# Minibinder variants against a Mycosphaerellaceae polyketide cyclase/dehydrase

The target is a polyketide cyclase/dehydrase from Mycosphaerellaceae.

Target sequence: MVLIHTQIEIAAPPEKVRDIFLDFPKLSEWHKGLFKAIEYAPGKTTADVGDKLKVIGEGMTFEPIVLENSPAKLEWRGSLPYIFTGIHSYQFRPSQKNPGHTTLVQEENFTGLLSPLMWTSFGSSTKAGFEKLNADLKAKVESS

Starting minibinder: SLRRIVRLARRVVRYLQRLLRRAKRRGDEAAAAKVRDSANRFLNFTMFEVASQGAENDDPTADALLAELQRMKDDVNALYNS

All structures and effects on binding described here are computed predictions, not laboratory measurements.

## Trial 1: F48→N

Each trial is made on the template, the best design so far, which at first is the starting minibinder. In its second helix, F48 rests against E58 in a target loop, and F48→N swaps the ring for a small amide.

Predicted binding is essentially unchanged, and the template stays as it is. N48 lies against target G59 instead, which suggests that the ring's contact with the glutamate is worth little.

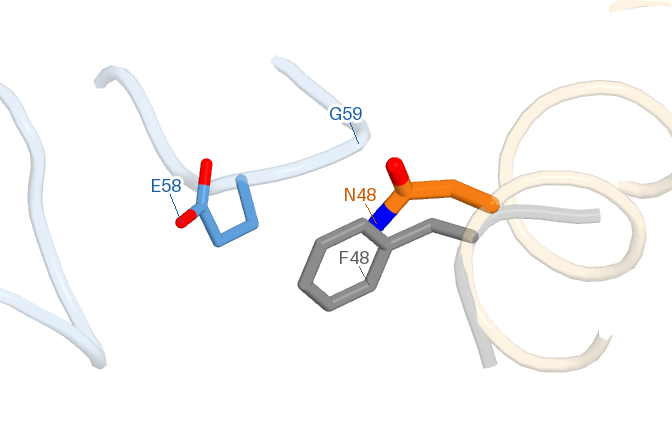
F48→N beside target E58 and G59, with the old side chain in gray, the new one in orange and target residues in blue. Throughout, dashed lines are the polar contacts of just the one model drawn; the text counts only contacts that most of the models share.

## Trial 2: L19→F + R41→L

Binder L19, in helix 1, touches target Y82. Binder R41, in helix 2, hydrogen-bonds to the backbone of target T61 and lies against target L80. This trial enlarges the first and makes the second short and nonpolar.

Predicted binding is much weaker, and neither substitution is kept. The variant cannot be placed reliably on the target. Leucine cannot supply arginine's side-chain hydrogen bond, and phenylalanine may crowd Y82, but the two effects are not separable here.

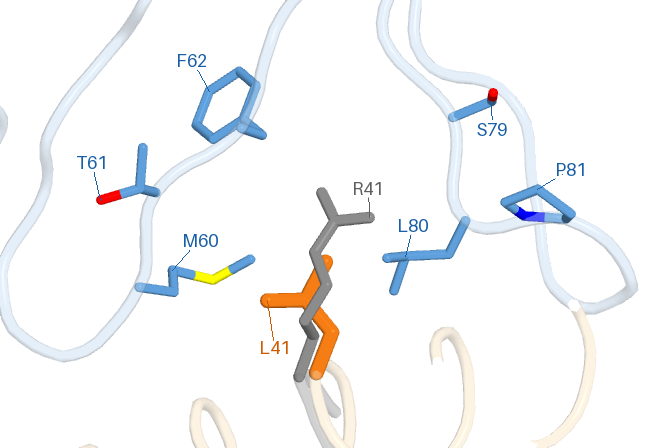
R41→L, with target M60 to F62 and S79 to P81.

## Trial 3: R4→Q + A31→W

Both positions are peripheral: binder R4, in helix 1, grazes target T120 and S121, while binder A31, in helix 2, only just reaches target Y82. The substitutions remove a charge and add a large ring.

The pair greatly reduces predicted binding and is dropped. Q4 has no lasting contact with the target, and W31 presses against Y82. An added contact is thus no guarantee of a gain. The indole may be too bulky beside this loop, although it is not tested alone.

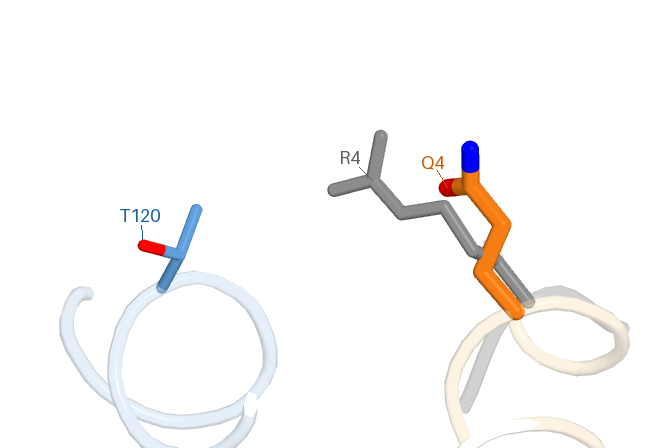
R4→Q near target T120.

## Trial 4: F48→A

F48→A trims the binder ring that meets target E58 down to a methyl group.

Predicted binding stays about level, so the template retains F48. A48 merely brushes target G59. Since both asparagine and alanine can stand in for it, the ring probably contributes little to the interface.

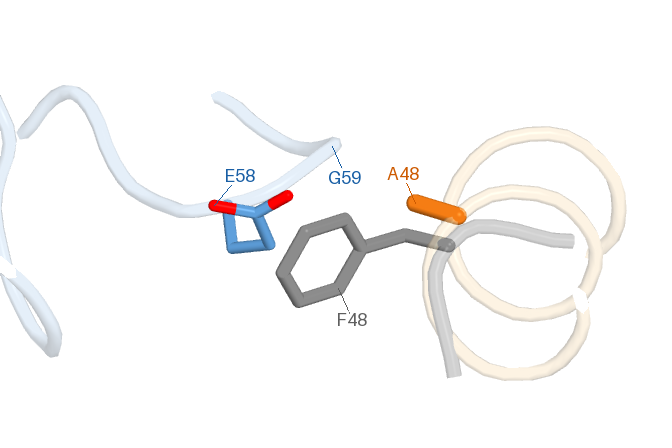
F48→A, with target E58 and G59.

## Trial 5: S38→M + F48→H

Binder S38, in helix 2, sits against target L80 and hydrogen-bonds to the backbone of target P81. It becomes methionine, while binder F48, next to target E58, becomes histidine.

Predicted binding is sharply reduced, and both substitutions are discarded. No dependable bound arrangement emerges. Given the tolerance of position 48 so far, the likelier cause is M38, which lacks the hydroxyl and needs more room than serine.

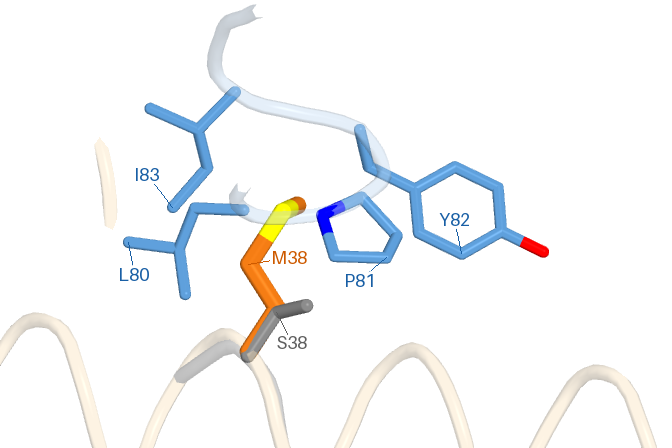
S38→M laid onto the template's pose, with target L80, P81, Y82 and I83.

## Trial 6: R41→F

R41→F puts an aromatic ring where the binder's arginine bonds to the target T61 backbone and leans on target L80.

Predicted binding is weaker, and R41 stays. F41 keeps the L80 contact and adds one with target M60, but the hydrogen bond is gone. Extra nonpolar contact apparently does not repay the loss of a long donor that can reach the target's main chain.

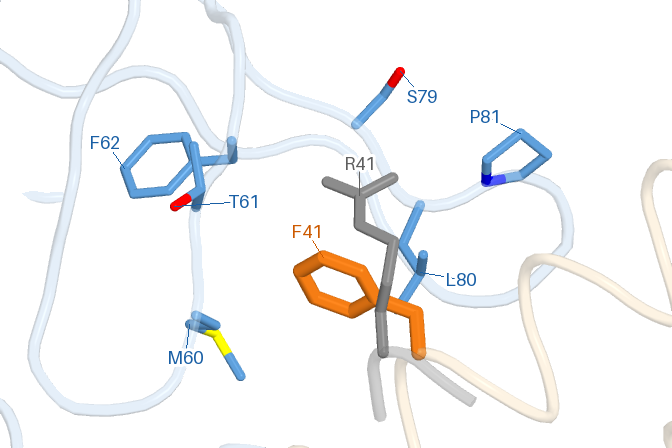
R41→F among target M60, T61, F62 and L80.

## Trial 7: S38→W + F42→V

This pair redistributes bulk along helix 2. Binder S38, which meets target L80 and the P81 backbone, grows to tryptophan. One turn along, binder F42, which lies on target I83 and M118, shrinks to valine.

The result is far weaker predicted binding, and the template is retained. The modelled complex is too uncertain to show contacts. Tryptophan plausibly collides with the target loop, while valine may leave a hydrophobic patch uncovered; either or both could be responsible.

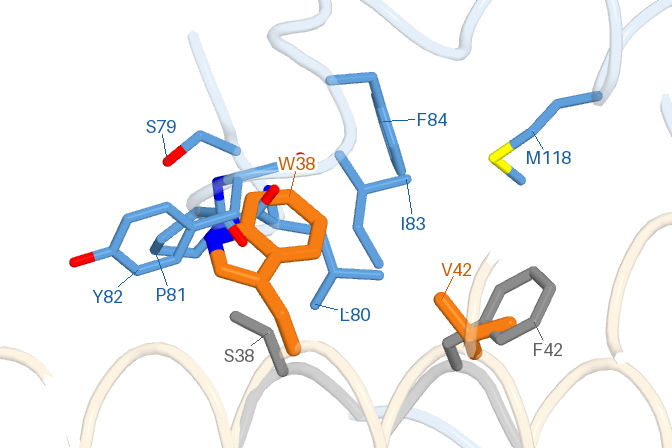
S38→W + F42→V laid onto the template's pose, with target S79 to F84 and M118.

## Trial 8: S52→K

Binder S52, farther along helix 2, has no consistent contact with the target. S52→K gives it a long, positively charged side chain.

Predicted binding is improved, and this variant becomes the template. K52 forms a salt bridge with target E58. Lysine seems to offer both the reach and the complementary charge for this acidic loop residue, extending the interface without sacrificing an existing contact.

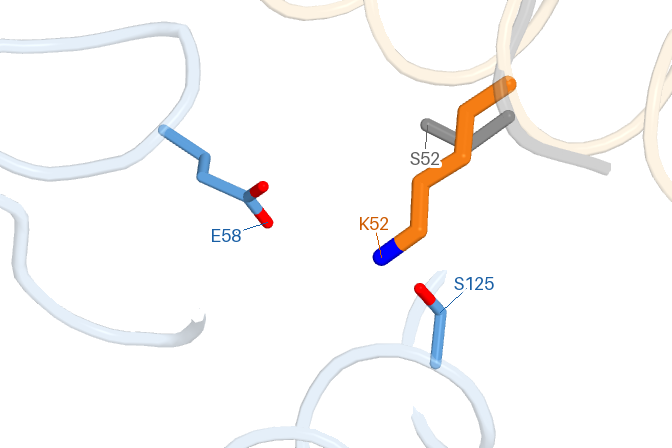
S52→K, with target E58 and S125.

## Trial 9: R4→N + R41→L

In the template, now carrying K52, R4 skims target S121, and R41 still engages the target T61 backbone and L80. The two arginines become asparagine and leucine, respectively.

Predicted binding is greatly reduced, so neither is carried forward. N4 makes no stable contact, L41 touches L80 without the hydrogen bond, and binder K34 loses its contact with target P81. The missing bond is a likely contributor, as with R41→F, though N4 may share the blame.

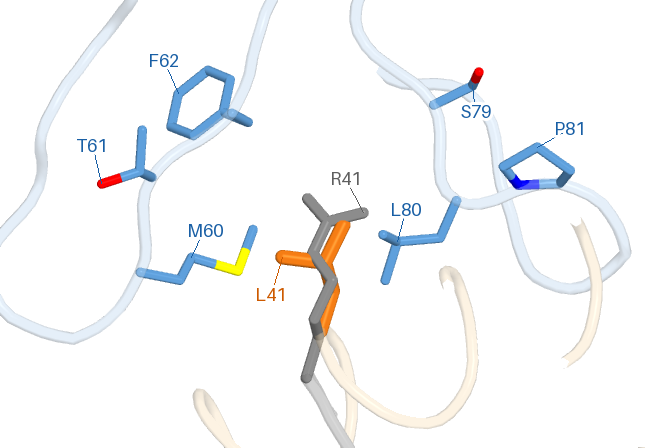
R41→L beside target T61, L80 and P81.

## Trial 10: V35→K

Binder V35, in helix 2, rests on target Y82. V35→K replaces a compact hydrophobic side chain with a long, charged one.

With lysine, predicted binding is much weaker, and V35 remains. K35 still touches Y82, but the surrounding contacts shift. Binder L19 loses Y82 as binder L16 gains it, binder S38 loses target L80 as binder F42 gains it, and binder I5 picks up target S121. This reshuffling suggests that lysine fits poorly and changes how both helices sit.

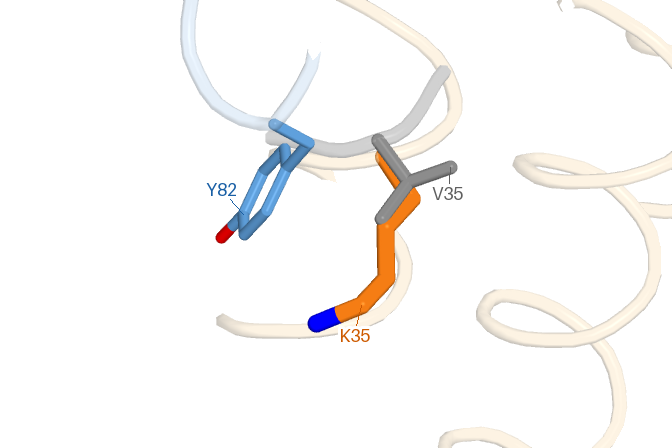
V35→K next to target Y82.

## Trial 11: K34→W

Binder K34, in helix 2, lies along target P81 and Y82. K34→W exchanges its flexible chain for a broad, rigid ring system.

Predicted binding is far weaker, and the substitution is rejected. Without a trustworthy bound structure, contacts cannot explain the result. Lysine may suit this site because its methylenes can follow the loop's shape while its charge stays in water.

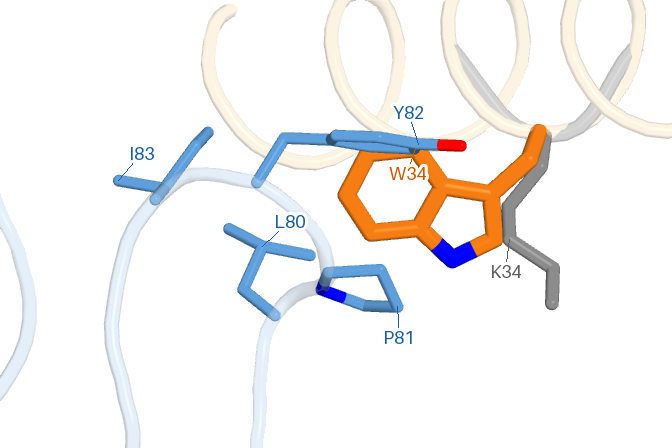
K34→W laid onto the template's pose, with target L80 to I83.

## Trial 12: R4→V

R4→V places a short, uncharged side chain near the start of the binder, where arginine makes only glancing contact with target S121.

There is no appreciable change in predicted binding, and the template keeps R4. V4 touches S121 just as lightly. Arginine seems dispensable here, which points toward A31→W and R41→L as the main liabilities in trials 3 and 9, without proving it.

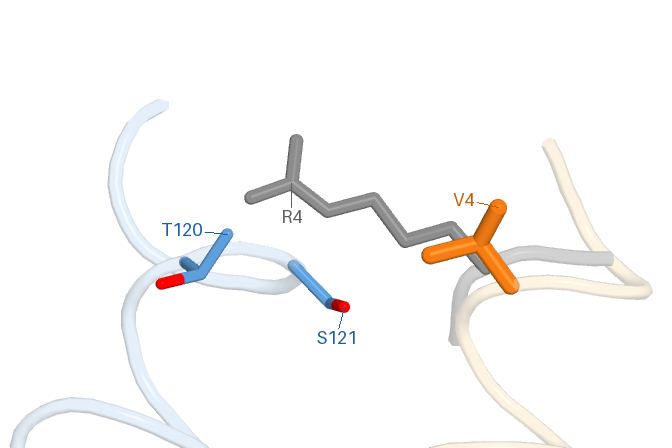
R4→V, with target T120 and S121.

## Trial 13: S38→F + T46→V

Both substitutions remove a hydroxyl from helix 2. Binder S38 contacts target L80 and bonds to the P81 backbone, whereas binder T46 only grazes target F122.

Together they strongly reduce predicted binding and are set aside. The binder's placement is uncertain. Valine is close to threonine in size, so suspicion falls on F38: like methionine and tryptophan, it adds bulk where serine closely approaches the target backbone. None of these large residues is tested alone, however.

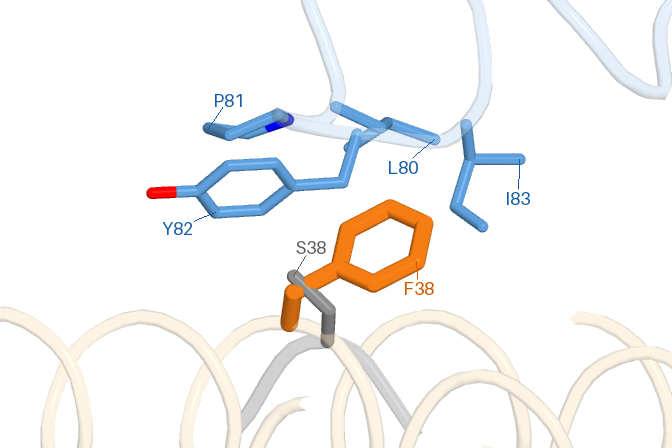
S38→F, with target L80, P81, Y82 and I83.

## Trial 14: I5→N

Binder I5, early in helix 1, lies against F122 on a target helix. I5→N makes this position polar with little change in size.

Predicted binding is about the same, and I5 is retained. N5 settles against the neighbouring target S121. This edge of the site offers both polar and nonpolar partners, which may be why either residue is acceptable.

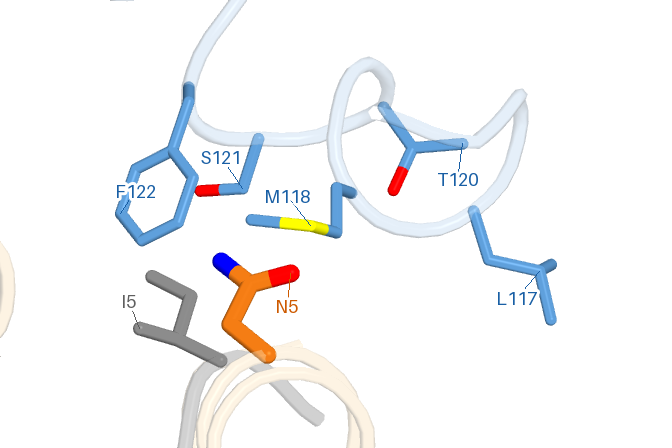
I5→N, with target L117, M118, T120, S121 and F122.

## Trial 15: L19→V + F48→M

Binder L19, on target Y82, is shortened to valine. Binder F48, which in this template touches target E58 and G59, becomes methionine.

The pair leaves predicted binding practically unchanged and is not adopted. V19 still reaches Y82, and M48 covers both E58 and G59. A smaller aliphatic residue appears sufficient at position 19, and position 48 again accepts a different side chain.

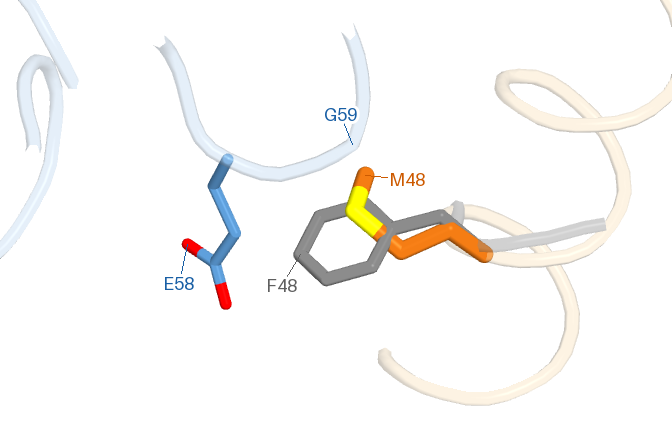
F48→M beside target E58 and G59.

## Trial 16: R41→H

R41→H substitutes a shorter polar side chain for the binder arginine that spans target L80 and the T61 backbone.

Predicted binding is reduced, so arginine stays. H41 touches L80 but makes no bond to T61. Binder K34 also loses target P81 and Y82, and binder S38 loses L80. Histidine can donate hydrogen bonds but is probably too short for this one, and losing it may loosen the adjoining turns of helix 2.

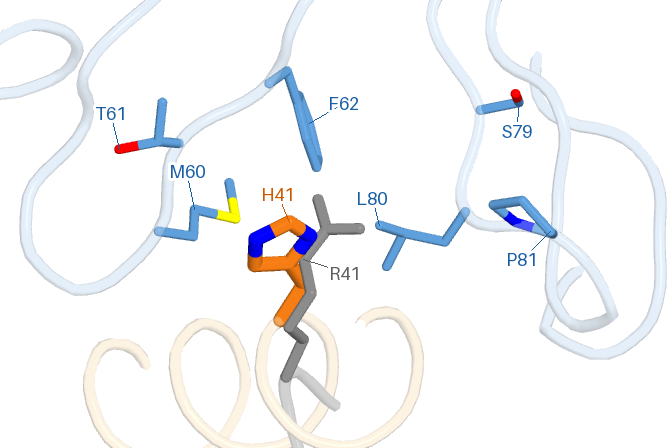
R41→H, with target M60 to F62 and S79 to P81.

## Trial 17: V35→I + R41→F

Binder V35, against target Y82, gains one carbon as isoleucine. Binder R41, the partner of target T61 and L80, becomes phenylalanine.

This variant has weaker predicted binding and is not kept. I35 stays on Y82, and F41 nestles among target M60, F62 and L80, but the T61 bond is lost, as is the contact of binder K34 with target P81. The outcome resembles R41→F alone, suggesting that isoleucine neither compensates nor does much further harm.

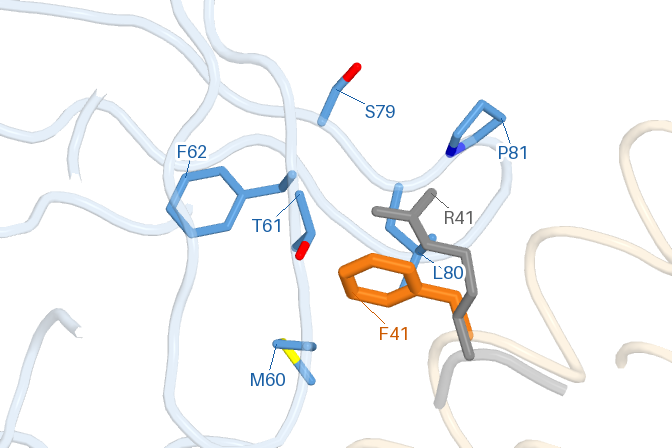
R41→F, with target M60, T61, F62 and L80.

## Trial 18: V35→W

V35→W keeps the binder position facing target Y82 hydrophobic but makes it far larger.

Predicted binding is greatly reduced, and the template keeps valine. No convincing bound structure is obtained. Taken with the lysine and isoleucine variants, this suggests that the space beside Y82 calls for a side chain that is compact as well as nonpolar.

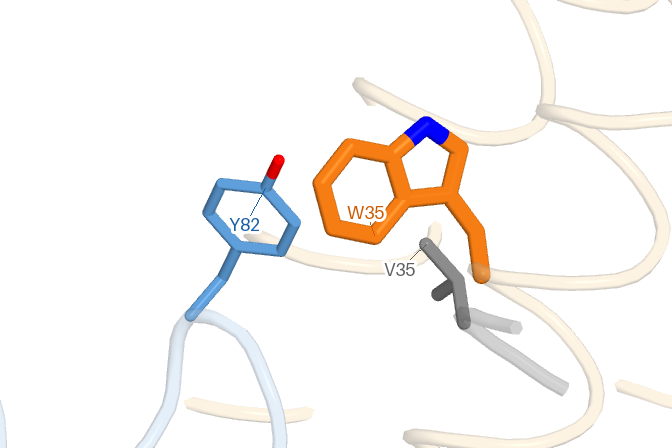
V35→W beside target Y82.

## Trial 19: L8→N + S38→T

Binder L8, in helix 1, rests on target L117 and becomes asparagine. Binder S38, against target L80 and bonded to the P81 backbone, gains a methyl group as threonine.

Predicted binding is stronger, and both substitutions enter the template. N8 hydrogen-bonds to target T120 and S121. T38 preserves both of serine's interactions and also reaches target I83. Elsewhere, binder R11 takes over the L117 contact, binder I5 gains S121, and binder L16 loses I83. The amide plausibly suits the two target hydroxyls, while threonine may fill a small gap without giving up the backbone bond. Because they arrive together, neither can be credited alone.

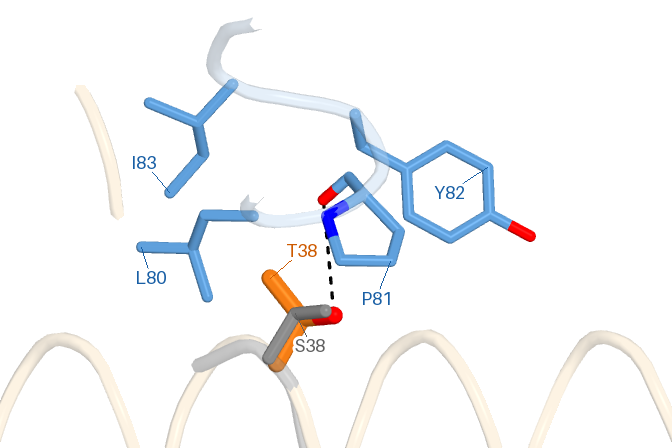
S38→T, with target L80, P81, Y82 and I83.

## The best design and what the target favors

The best design is the starting minibinder with L8→N + S38→T + S52→K, and its predicted binding is much stronger than that of the start.

Final sequence: SLRRIVRNARRVVRYLQRLLRRAKRRGDEAAAAKVRDTANRFLNFTMFEVAKQGAENDDPTADALLAELQRMKDDVNALYNS

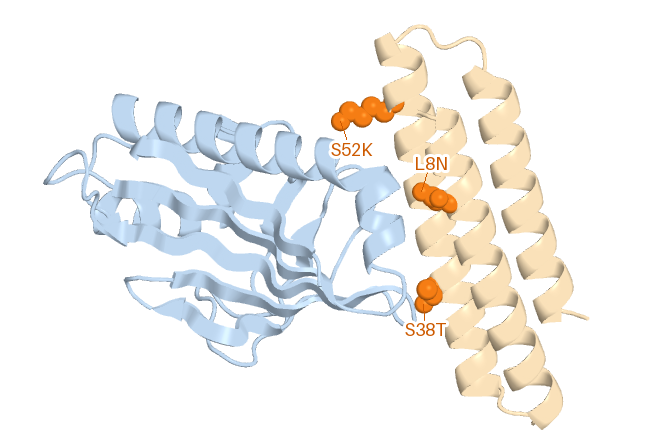
The whole final complex, with the target in pale blue, the binder in pale orange and the side chains that differ from the start as orange spheres.

In this confidently modelled interface, helix 2 supplies the main polar anchors. The predictions favor a small hydroxyl-bearing residue at binder position 38 for the target P81 backbone, arginine at 41 for the target T61 backbone, and lysine at 52 for target E58. On helix 1, asparagine at 8, facing target T120 and S121, is favored in combination with threonine at 38.

Around target Y82, the predictions prefer modest aliphatic residues at binder positions 19 and 35, and lysine over tryptophan at 34. Binder V12, Y15, F42 and F45 cover the hydrophobic surface formed by target M60, I83, L113, L114, M118 and F122. Their importance is inferred from the modelled structure, since none is substituted alone. Binder positions 4, 5 and 48 appear permissive.

The predictions argue against bulky residues facing the target's L80 to I83 stretch, clearly at binder positions 34 and 35 and probably at 31 and 38. They also disfavor lysine at 35, and giving up the hydrogen bond from binder R41 for a shorter polar residue or more hydrophobic contact.